Side-chain substitutions in a minibinder against a Streptomyces anti-sigma factor antagonist

The starting design was a helical minibinder of 86 residues, set against a mostly helical face of its target, an anti-sigma factor antagonist from Streptomyces.

Target sequence: MFSNCHDQPAGPPHCDDCPGNRPTTGSAVRPFCIHVTRLRGGRVVLAVTGAVDWATAGALRTTALEEIAAGARKLVLDFSFLSFWDSSGMGAVASAYRSATQVGASVALAGLSPTLAKAYRLTGMDTVVPLHRDVRTALTA

Starting binder sequence: MSEKRERFRISFDDLEELAEELGEDELREIQRKAVEMIVEGDDPEEVIEEVMKELRKRGIVGKKIVKRIRRIIRSFYDLFNADEEQ

Modelled complex:
Amino acid sequence: MFSNCHDQPAGPPHCDDCPGNRPTTGSAVRPFCIHVTRLRGGRVVLAVTGAVDWATAGALRTTALEEIAAGARKLVLDFSFLSFWDSSGMGAVASAYRSATQVGASVALAGLSPTLAKAYRLTGMDTVVPLHRDVRTALTA
Amino acid sequence: MSEKRERFRISFDDLEELAEELGEDELREIQRKAVEMIVEGDDPEEVIEEVMKELRKRGIVGKKIVKRIRRIIRSFYDLFNADEEQ
Repeated sequence: MFSNCHDQPAGPPHCDDCPGNRPTTGSAVRPFCIHVTRLRGGRVVLAVTGAVDWATAGALRTTALEEIAAGARKLVLDFSFLSFWDSSGMGAVASAYRSATQVGASVALAGLSPTLAKAYRLTGMDTVVPLHRDVRTALTA
Repeated sequence: MSEKRERFRISFDDLEELAEELGEDELREIQRKAVEMIVEGDDPEEVIEEVMKELRKRGIVGKKIVKRIRRIIRSFYDLFNADEEQ
């Protein structure tokens, strides 16, 4: 559990604990990273940057499942900085949903770009894993 | 379900193409129903049967369109019921 990006020891958060570098200013492509923010009331935010694909979806799934097992009651996947995702990413979301439902917790997405949000709604998954405009909205829903 | 079945990876481009053929509202309603049934744990044959009823009700009868929708539904079923290799 302590070897992935959600495990920050101290100081202001950024992605220097992950494999790869800090995103460069103005870069179209960013390294994959997950930053975990744990809030009062069992609310947990996973802020994802970069791409979620066959190579990275496992890390997203594992991090989400670990937070749910650790007691998260509301898990928000913040995709504001997501550059790409595919069916592997959808699988990670589905796994988080299944695990959360088993313990009475909830999962929501936040911050998808307009293009990705439209595609997500076409899948129908937003009926079981809601999509919100931003993290603040997801946290109060 | 066959282990030798061709794997289908859903791309958002594929969904947009299908939405252009069916209408966004039509595709979304079909997918919504399928996803809700899948997460409720319905048998995959029942999910497909209900979706086929919905397609007929909406007048969607093209064999290529029906085949693509069936594949998408199976892919979603696998997403919710498989760890990663399915």

Binder helices 2, 3 and 5 formed most of the interface. From helix 2, F12 rested against target W85, M90, A119 and T123. From helix 3, V35 and V39 together covered target Y97, G124, M125 and V128. From helix 5, F76, L79 and F80 gathered around target M90, A94 and M125. Salt bridges and hydrogen bonds accompanied this largely nonpolar patch. Every structure and binding outcome here came from computation, not experiment.

Each mutant was compared with the baseline, the best design up to that point. Substitutions always refer to the binder.

1. R9Y replaced a loop arginine that formed a salt bridge with target D86. Predicted affinity was about the same, and the baseline stood. Y9 only grazed target S87, while the backbone of binder F8 gained a hydrogen bond to that serine. The bridge was probably dispensable, or else the new bond made up for it.

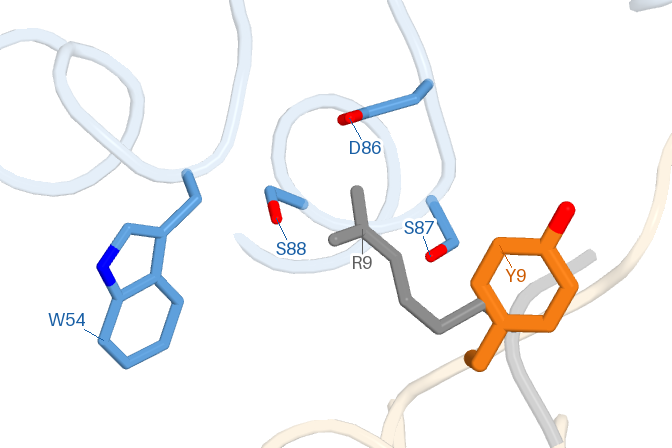
R9Y beside target W54, D86, S87 and S88, with the old side chain gray, the new one orange and target residues blue. In every panel, a dashed line is a polar contact in that particular model; the text counts only contacts that most of the models share.

2. E24W changed a helix 3 glutamate that paired with target K118 and lay against L122. The mutant was predicted to bind worse and was dropped. W24 still touched L122 but could not make the salt bridge. The binder shifted, gaining contacts near its N-terminus while F12 left target W85 and A19 left target L122. The bulky ring may have disturbed the overall fit.

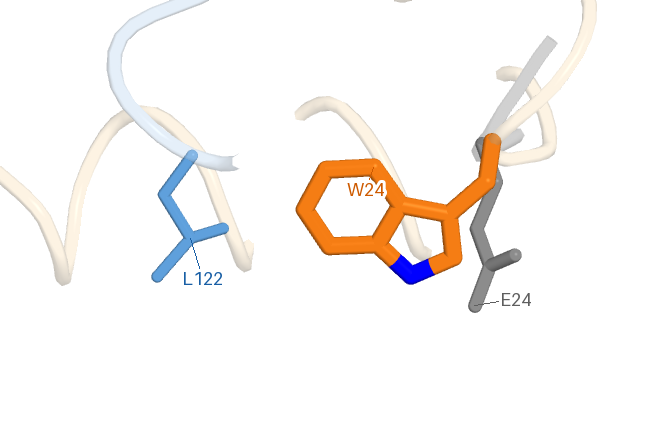
E24W and target L122, with the old binder overlaid on the new pose.

3. F76L shrank a helix 5 side chain that contacted target M90, T123 and M125. Predicted affinity rose, and this mutant became the baseline. L76 touched only M125, but binder L15, R28 and Q31 now met target L122. Binder E24 left L122, and R28 lost its hydrogen bond to the target R121 backbone. A smaller hydrophobic residue plausibly let the neighbouring helices settle more closely against the target.

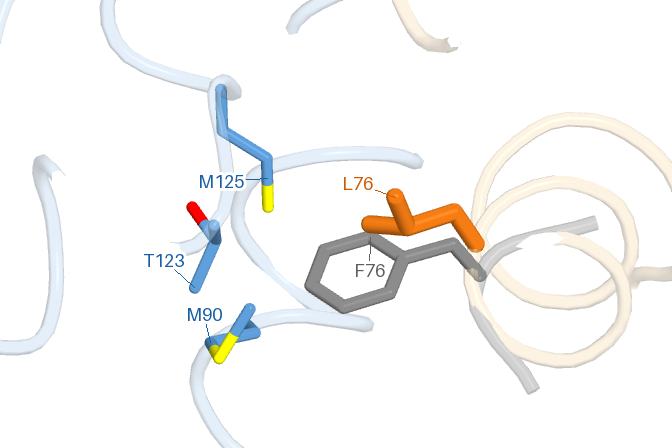
F76L with target M90, T123 and M125.

4. V35I, E36G and D83N came together. V35 had covered target G124, M125 and V128, and E36 had touched target T127. D83 had formed salt bridges with target R61 and R98 and a hydrogen bond with S95. The modelled interaction became far weaker, so none was kept. I35 lost M125, G36 made no lasting contact, and N83 merely brushed R61 and S95. Lost charge, crowding and a helix-loosening glycine were all possible causes.

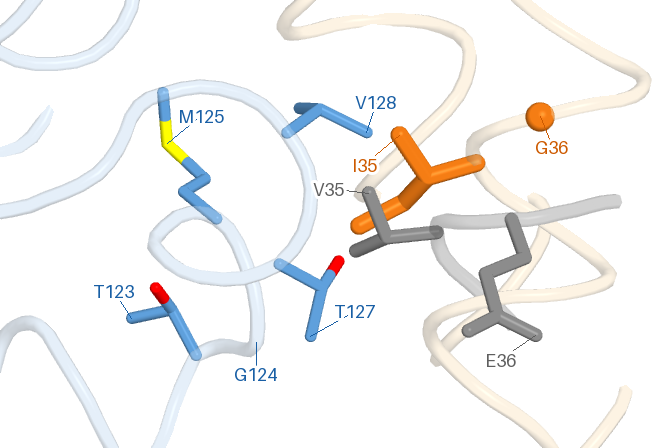
V35I and E36G near target T123, G124, M125, T127 and V128.

5. E16Q, V35T and L79F altered, respectively, a residue skimming target L122, the valine over target M125, and a leucine against target M90. Predicted affinity fell sharply, and the baseline stayed. Q16 grazed target K118, and F79 spread over target S87, M90 and G91. T35 hydrogen-bonded to the target T123 backbone but lost M125. A hydroxyl may have suited this nonpolar spot poorly, although its effect was not isolated.

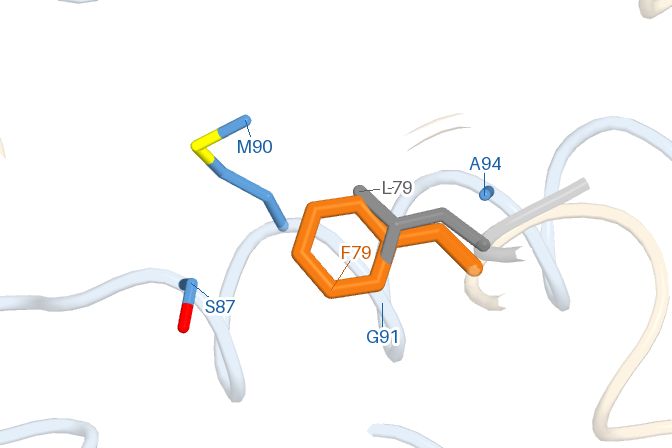
L79F among target S87, M90, G91 and A94.

6. I10Q, F12L and F80L were combined. I10 had lightly touched target S87 and M90, and F12 had rested on target W85, M90 and A119. F80 had contacted target A94, Y97, M125 and V128, with its backbone hydrogen-bonded to R98. The set was predicted to weaken binding greatly and was discarded. In a shifted pose, Q10 had no stable partner, L12 met target L122, and L80 reached only M90 and M125. The leucines perhaps could not fill the spaces the rings had occupied.

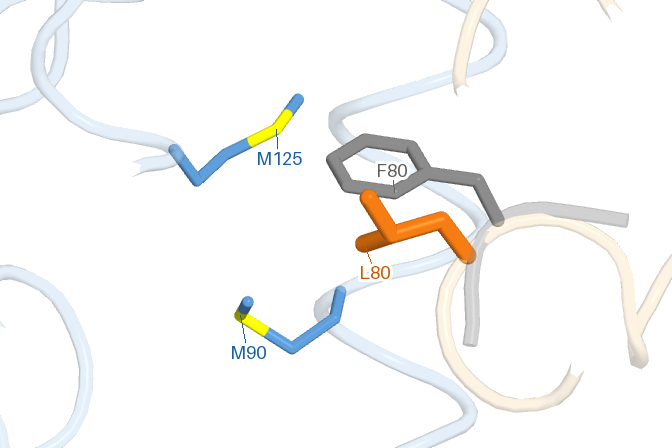
F80L with target M90 and M125, the old binder superimposed on the new pose.

7. L15Y, V35L and F80Y enlarged the leucine lying on target L122 and T123, and the valine and phenylalanine that shared target M125 and V128. This mutant was predicted to bind far worse and was set aside. The binder moved, leaving Y15 on L122, L35 on M125, and Y80 on target A94 and M125. Neither L35 nor Y80 reached V128, which suggested that the original fit had little room for the added bulk.

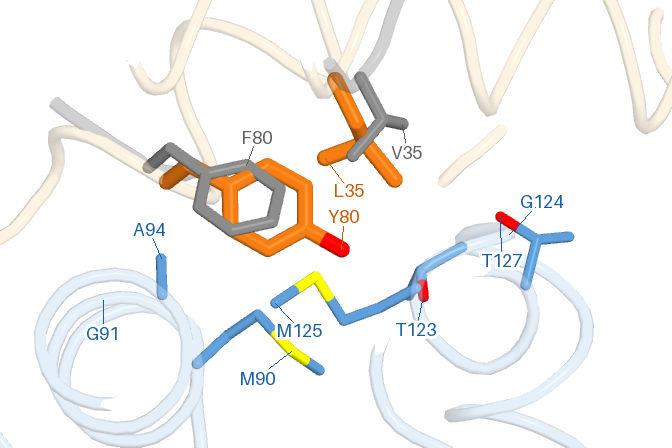
F80Y and V35L near target M90, A94, G124 and M125, with the old binder overlaid on the new pose.

8. F12Q, F80M and D83P removed the ring on target W85 and M90, the ring on target Y97 and V128, and the charge facing target R61 and R98. The modelled interaction got weaker, and the baseline was retained. The pose changed: Q12 lay on target L122, M80 kept target A94 and M125, and P83 skimmed target S88. Lost packing, lost charge and a proline in a helix could each have contributed. New contacts from binder R7 and F8 may have offset some of the cost.

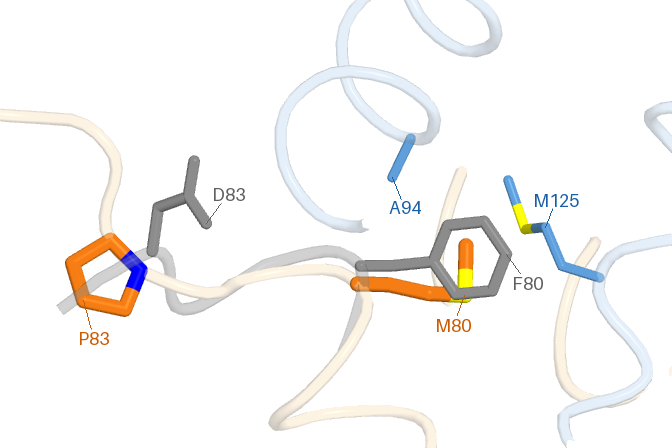
F80M and D83P with target A94 and M125, the old binder superimposed on the new pose.

9. L15I, F80W and D83M changed the leucine on target L122 and T123, the ring between target A94, Y97, M125 and V128, and the aspartate paired with target R61 and R98. Predicted affinity dropped steeply, and nothing was carried forward. I15 lost T123 and W80 lost Y97 and the backbone bond to R98. M83 lay against target R61, G91 and S95 without a complementary charge. Altered shape and lost salt bridges were both plausible explanations.

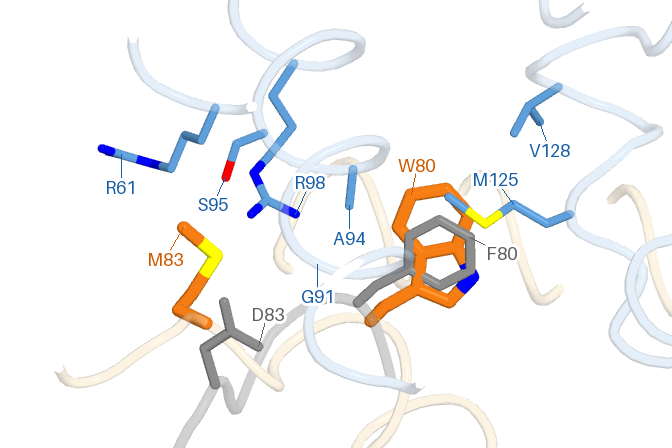
F80W and D83M near target R61, A94, R98, M125 and V128, with the old binder overlaid on the new pose.

10. I10V, L15K and E36D replaced an isoleucine grazing target S87 and M90, the leucine on target L122 and T123, and the glutamate on target T127. Predicted binding was far worse, and the mutant was rejected. It could not be placed reliably on the target, so its contacts were unknown. Putting a charged lysine into a largely nonpolar contact was one possible cause.

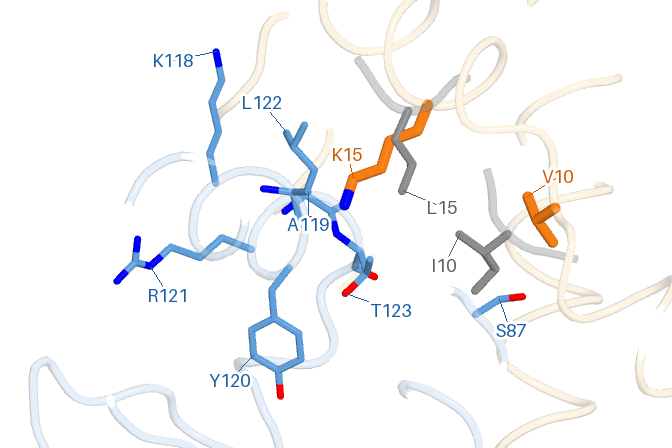
L15K and I10V, with the mutant laid onto the earlier pose near target S87, K118, L122 and T123.

11. F12Y added a hydroxyl to the ring resting on target W85, M90 and A119. The modelled interaction was about as strong as before, and F12 stayed. Y12 kept A119 and reached target T115 in place of W85 and M90. The position appeared to tolerate another aromatic ring, even with different neighbours.

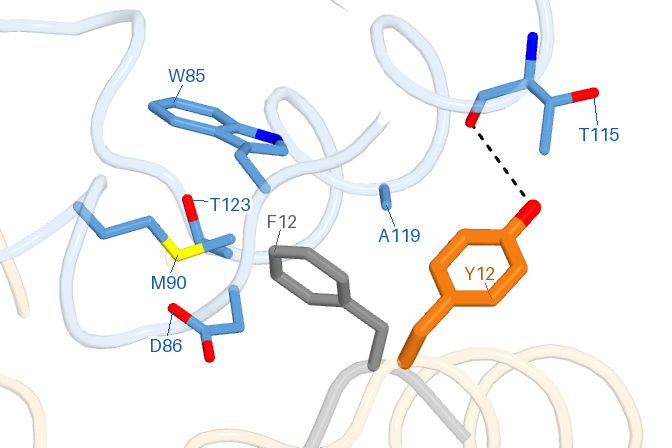
F12Y among target W85, M90, T115 and A119.

12. R28Q, L76A and D83T were made together. R28 had bridged to target D126 and leaned on L122 and the like-charged R121. L76 had touched target M125, and D83 had engaged target R61, S95 and R98. The combination was predicted to weaken binding and was not adopted. Q28 retained only R121, A76 had no lasting contact, and T83 kept just the hydrogen bond to S95. The missing salt bridges, or too short a side chain at 76, could have been responsible.

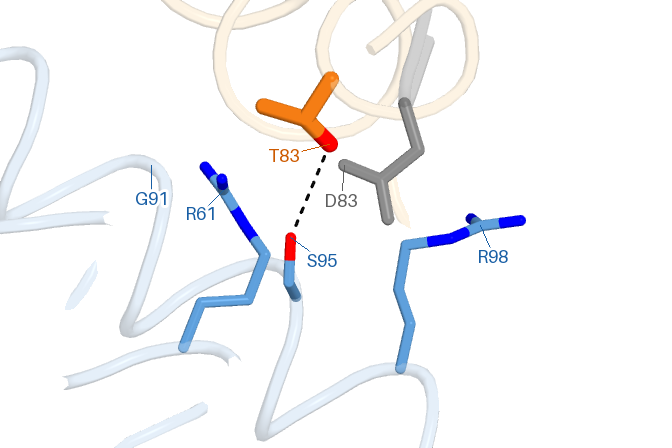
D83T with target R61, G91, S95 and R98.

13. M1S, E36H and E84R were introduced. In the baseline, E36 touched target T127, while M1 and E84 had no steady partner. Predicted affinity rose, and all three joined F76L in the new baseline. None of the new side chains held a persistent contact. Binder N81 gained a hydrogen bond to target R98, and D83 lost its salt bridge to that arginine. The contacts did not clearly explain the gain, and no single substitution could be credited.

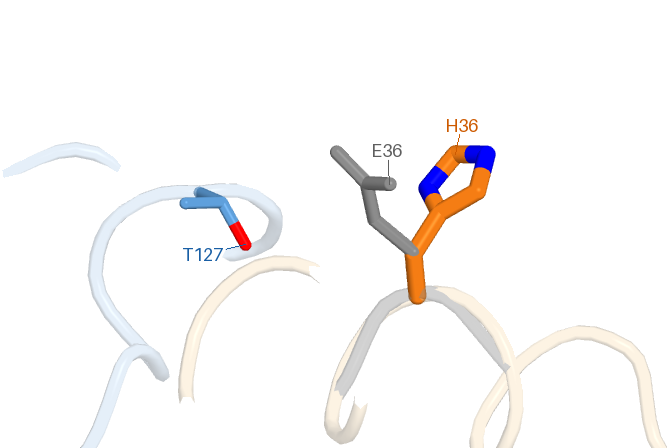
E36H beside target T127.

14. R70K exchanged basic residues at a helix 5 position with no stable target contact. Predicted binding hardly changed, so R70 remained. K70 was likewise unengaged, as suited a neutral swap. Hydrogen bonds appeared from binder R28 to the target R121 backbone and from binder H36 to target T127, with no evident benefit.

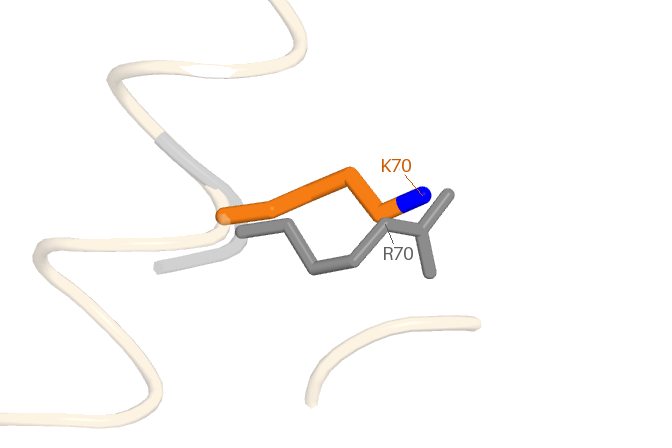
R70K, with no target residue near enough to be drawn.

15. R84K replaced an arginine near the binder's C-terminus that had no regular partner on the target. The mutant was predicted to bind about equally well, and the baseline held. K84 made no lasting contact either, so the shape of this basic side chain probably mattered little.

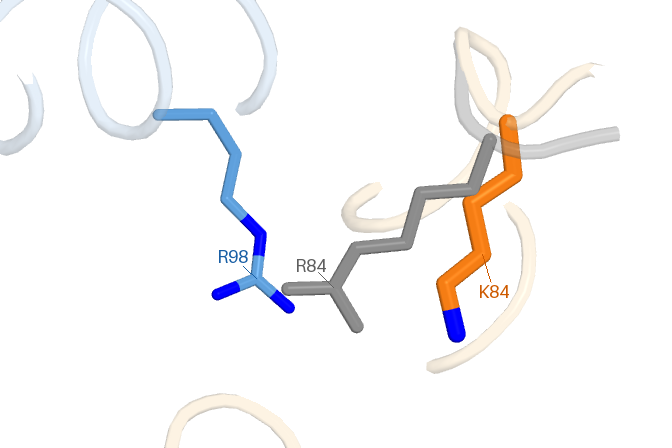
R84K with target R98.

16. R9Y was made on the current baseline, where R9 only brushed target S87. Predicted affinity stayed about level, and R9 was retained. Y9 touched S87 just as lightly, while binder I10 reached target M90 and binder R28 bonded to the target R121 backbone. As in the first mutant, this loop side chain seemed to contribute little.

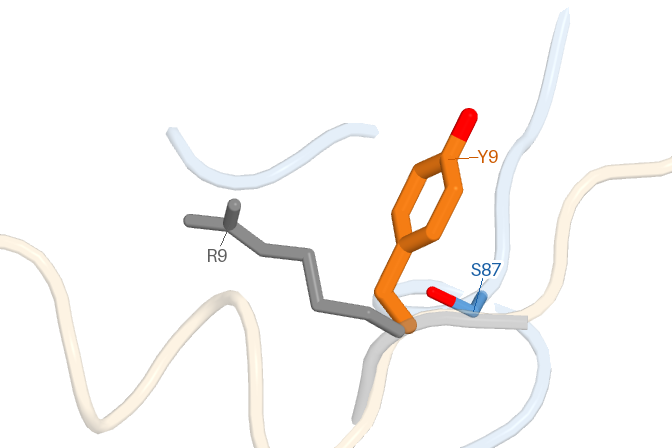
R9Y beside target S87.

17. R84F put an aromatic ring in place of the unengaged arginine. The modelled interaction was essentially unchanged, and R84 stayed. F84 found no steady partner, suggesting that a positive charge was not required here.

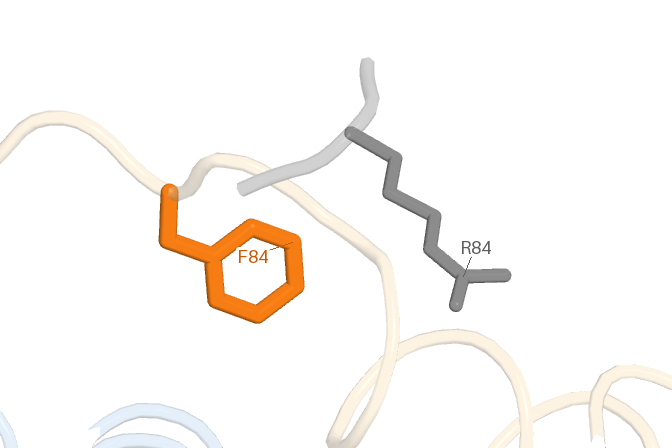
R84F, with the old binder overlaid on the new pose and no target residue close enough to be drawn.

The best design overall was mutant 13, carrying M1S, E36H, F76L and E84R. It was predicted to bind far better than the starting design, and its interface was modelled with confidence.

Final binder sequence: SSEKRERFRISFDDLEELAEELGEDELREIQRKAVHMIVEGDDPEEVIEEVMKELRKRGIVGKKIVKRIRRIIRSLYDLFNADREQ

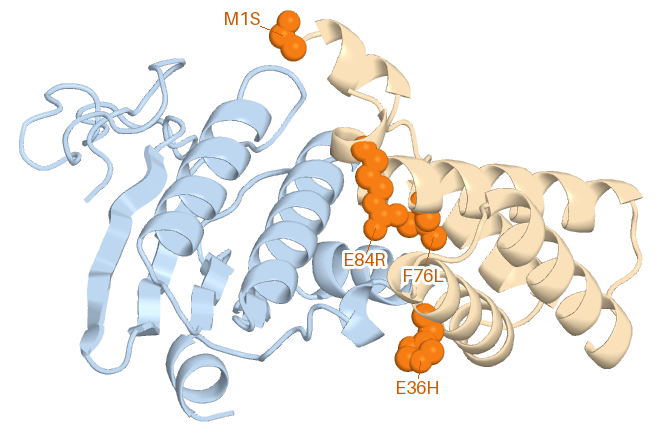
The whole final complex, with the target pale blue, the binder pale orange and side chains that differ from the start as orange spheres.

The predictions favored a closely fitted nonpolar surface over target M90, L122, M125 and V128. On the binder, this meant an aromatic ring at 12, leucine at 15 and 79, valine at 35 and phenylalanine at 80, although the evidence for most of these came from combined substitutions. At 76, leucine was favored over phenylalanine in a direct comparison. Binder A19 and V39, never varied, extended the patch. Polar support came from binder R28 pairing with target D126, D83 with target R61, Q31 with the target T123 backbone and N81 with target R98. Binder positions 9, 70 and 84 tolerated the alternatives tried.

The predictions disfavored tryptophan at 24, along with combinations that enlarged 35 or 80, put polar groups at 15 or 35, removed the rings at 12 and 80, or took the negative charge from 83.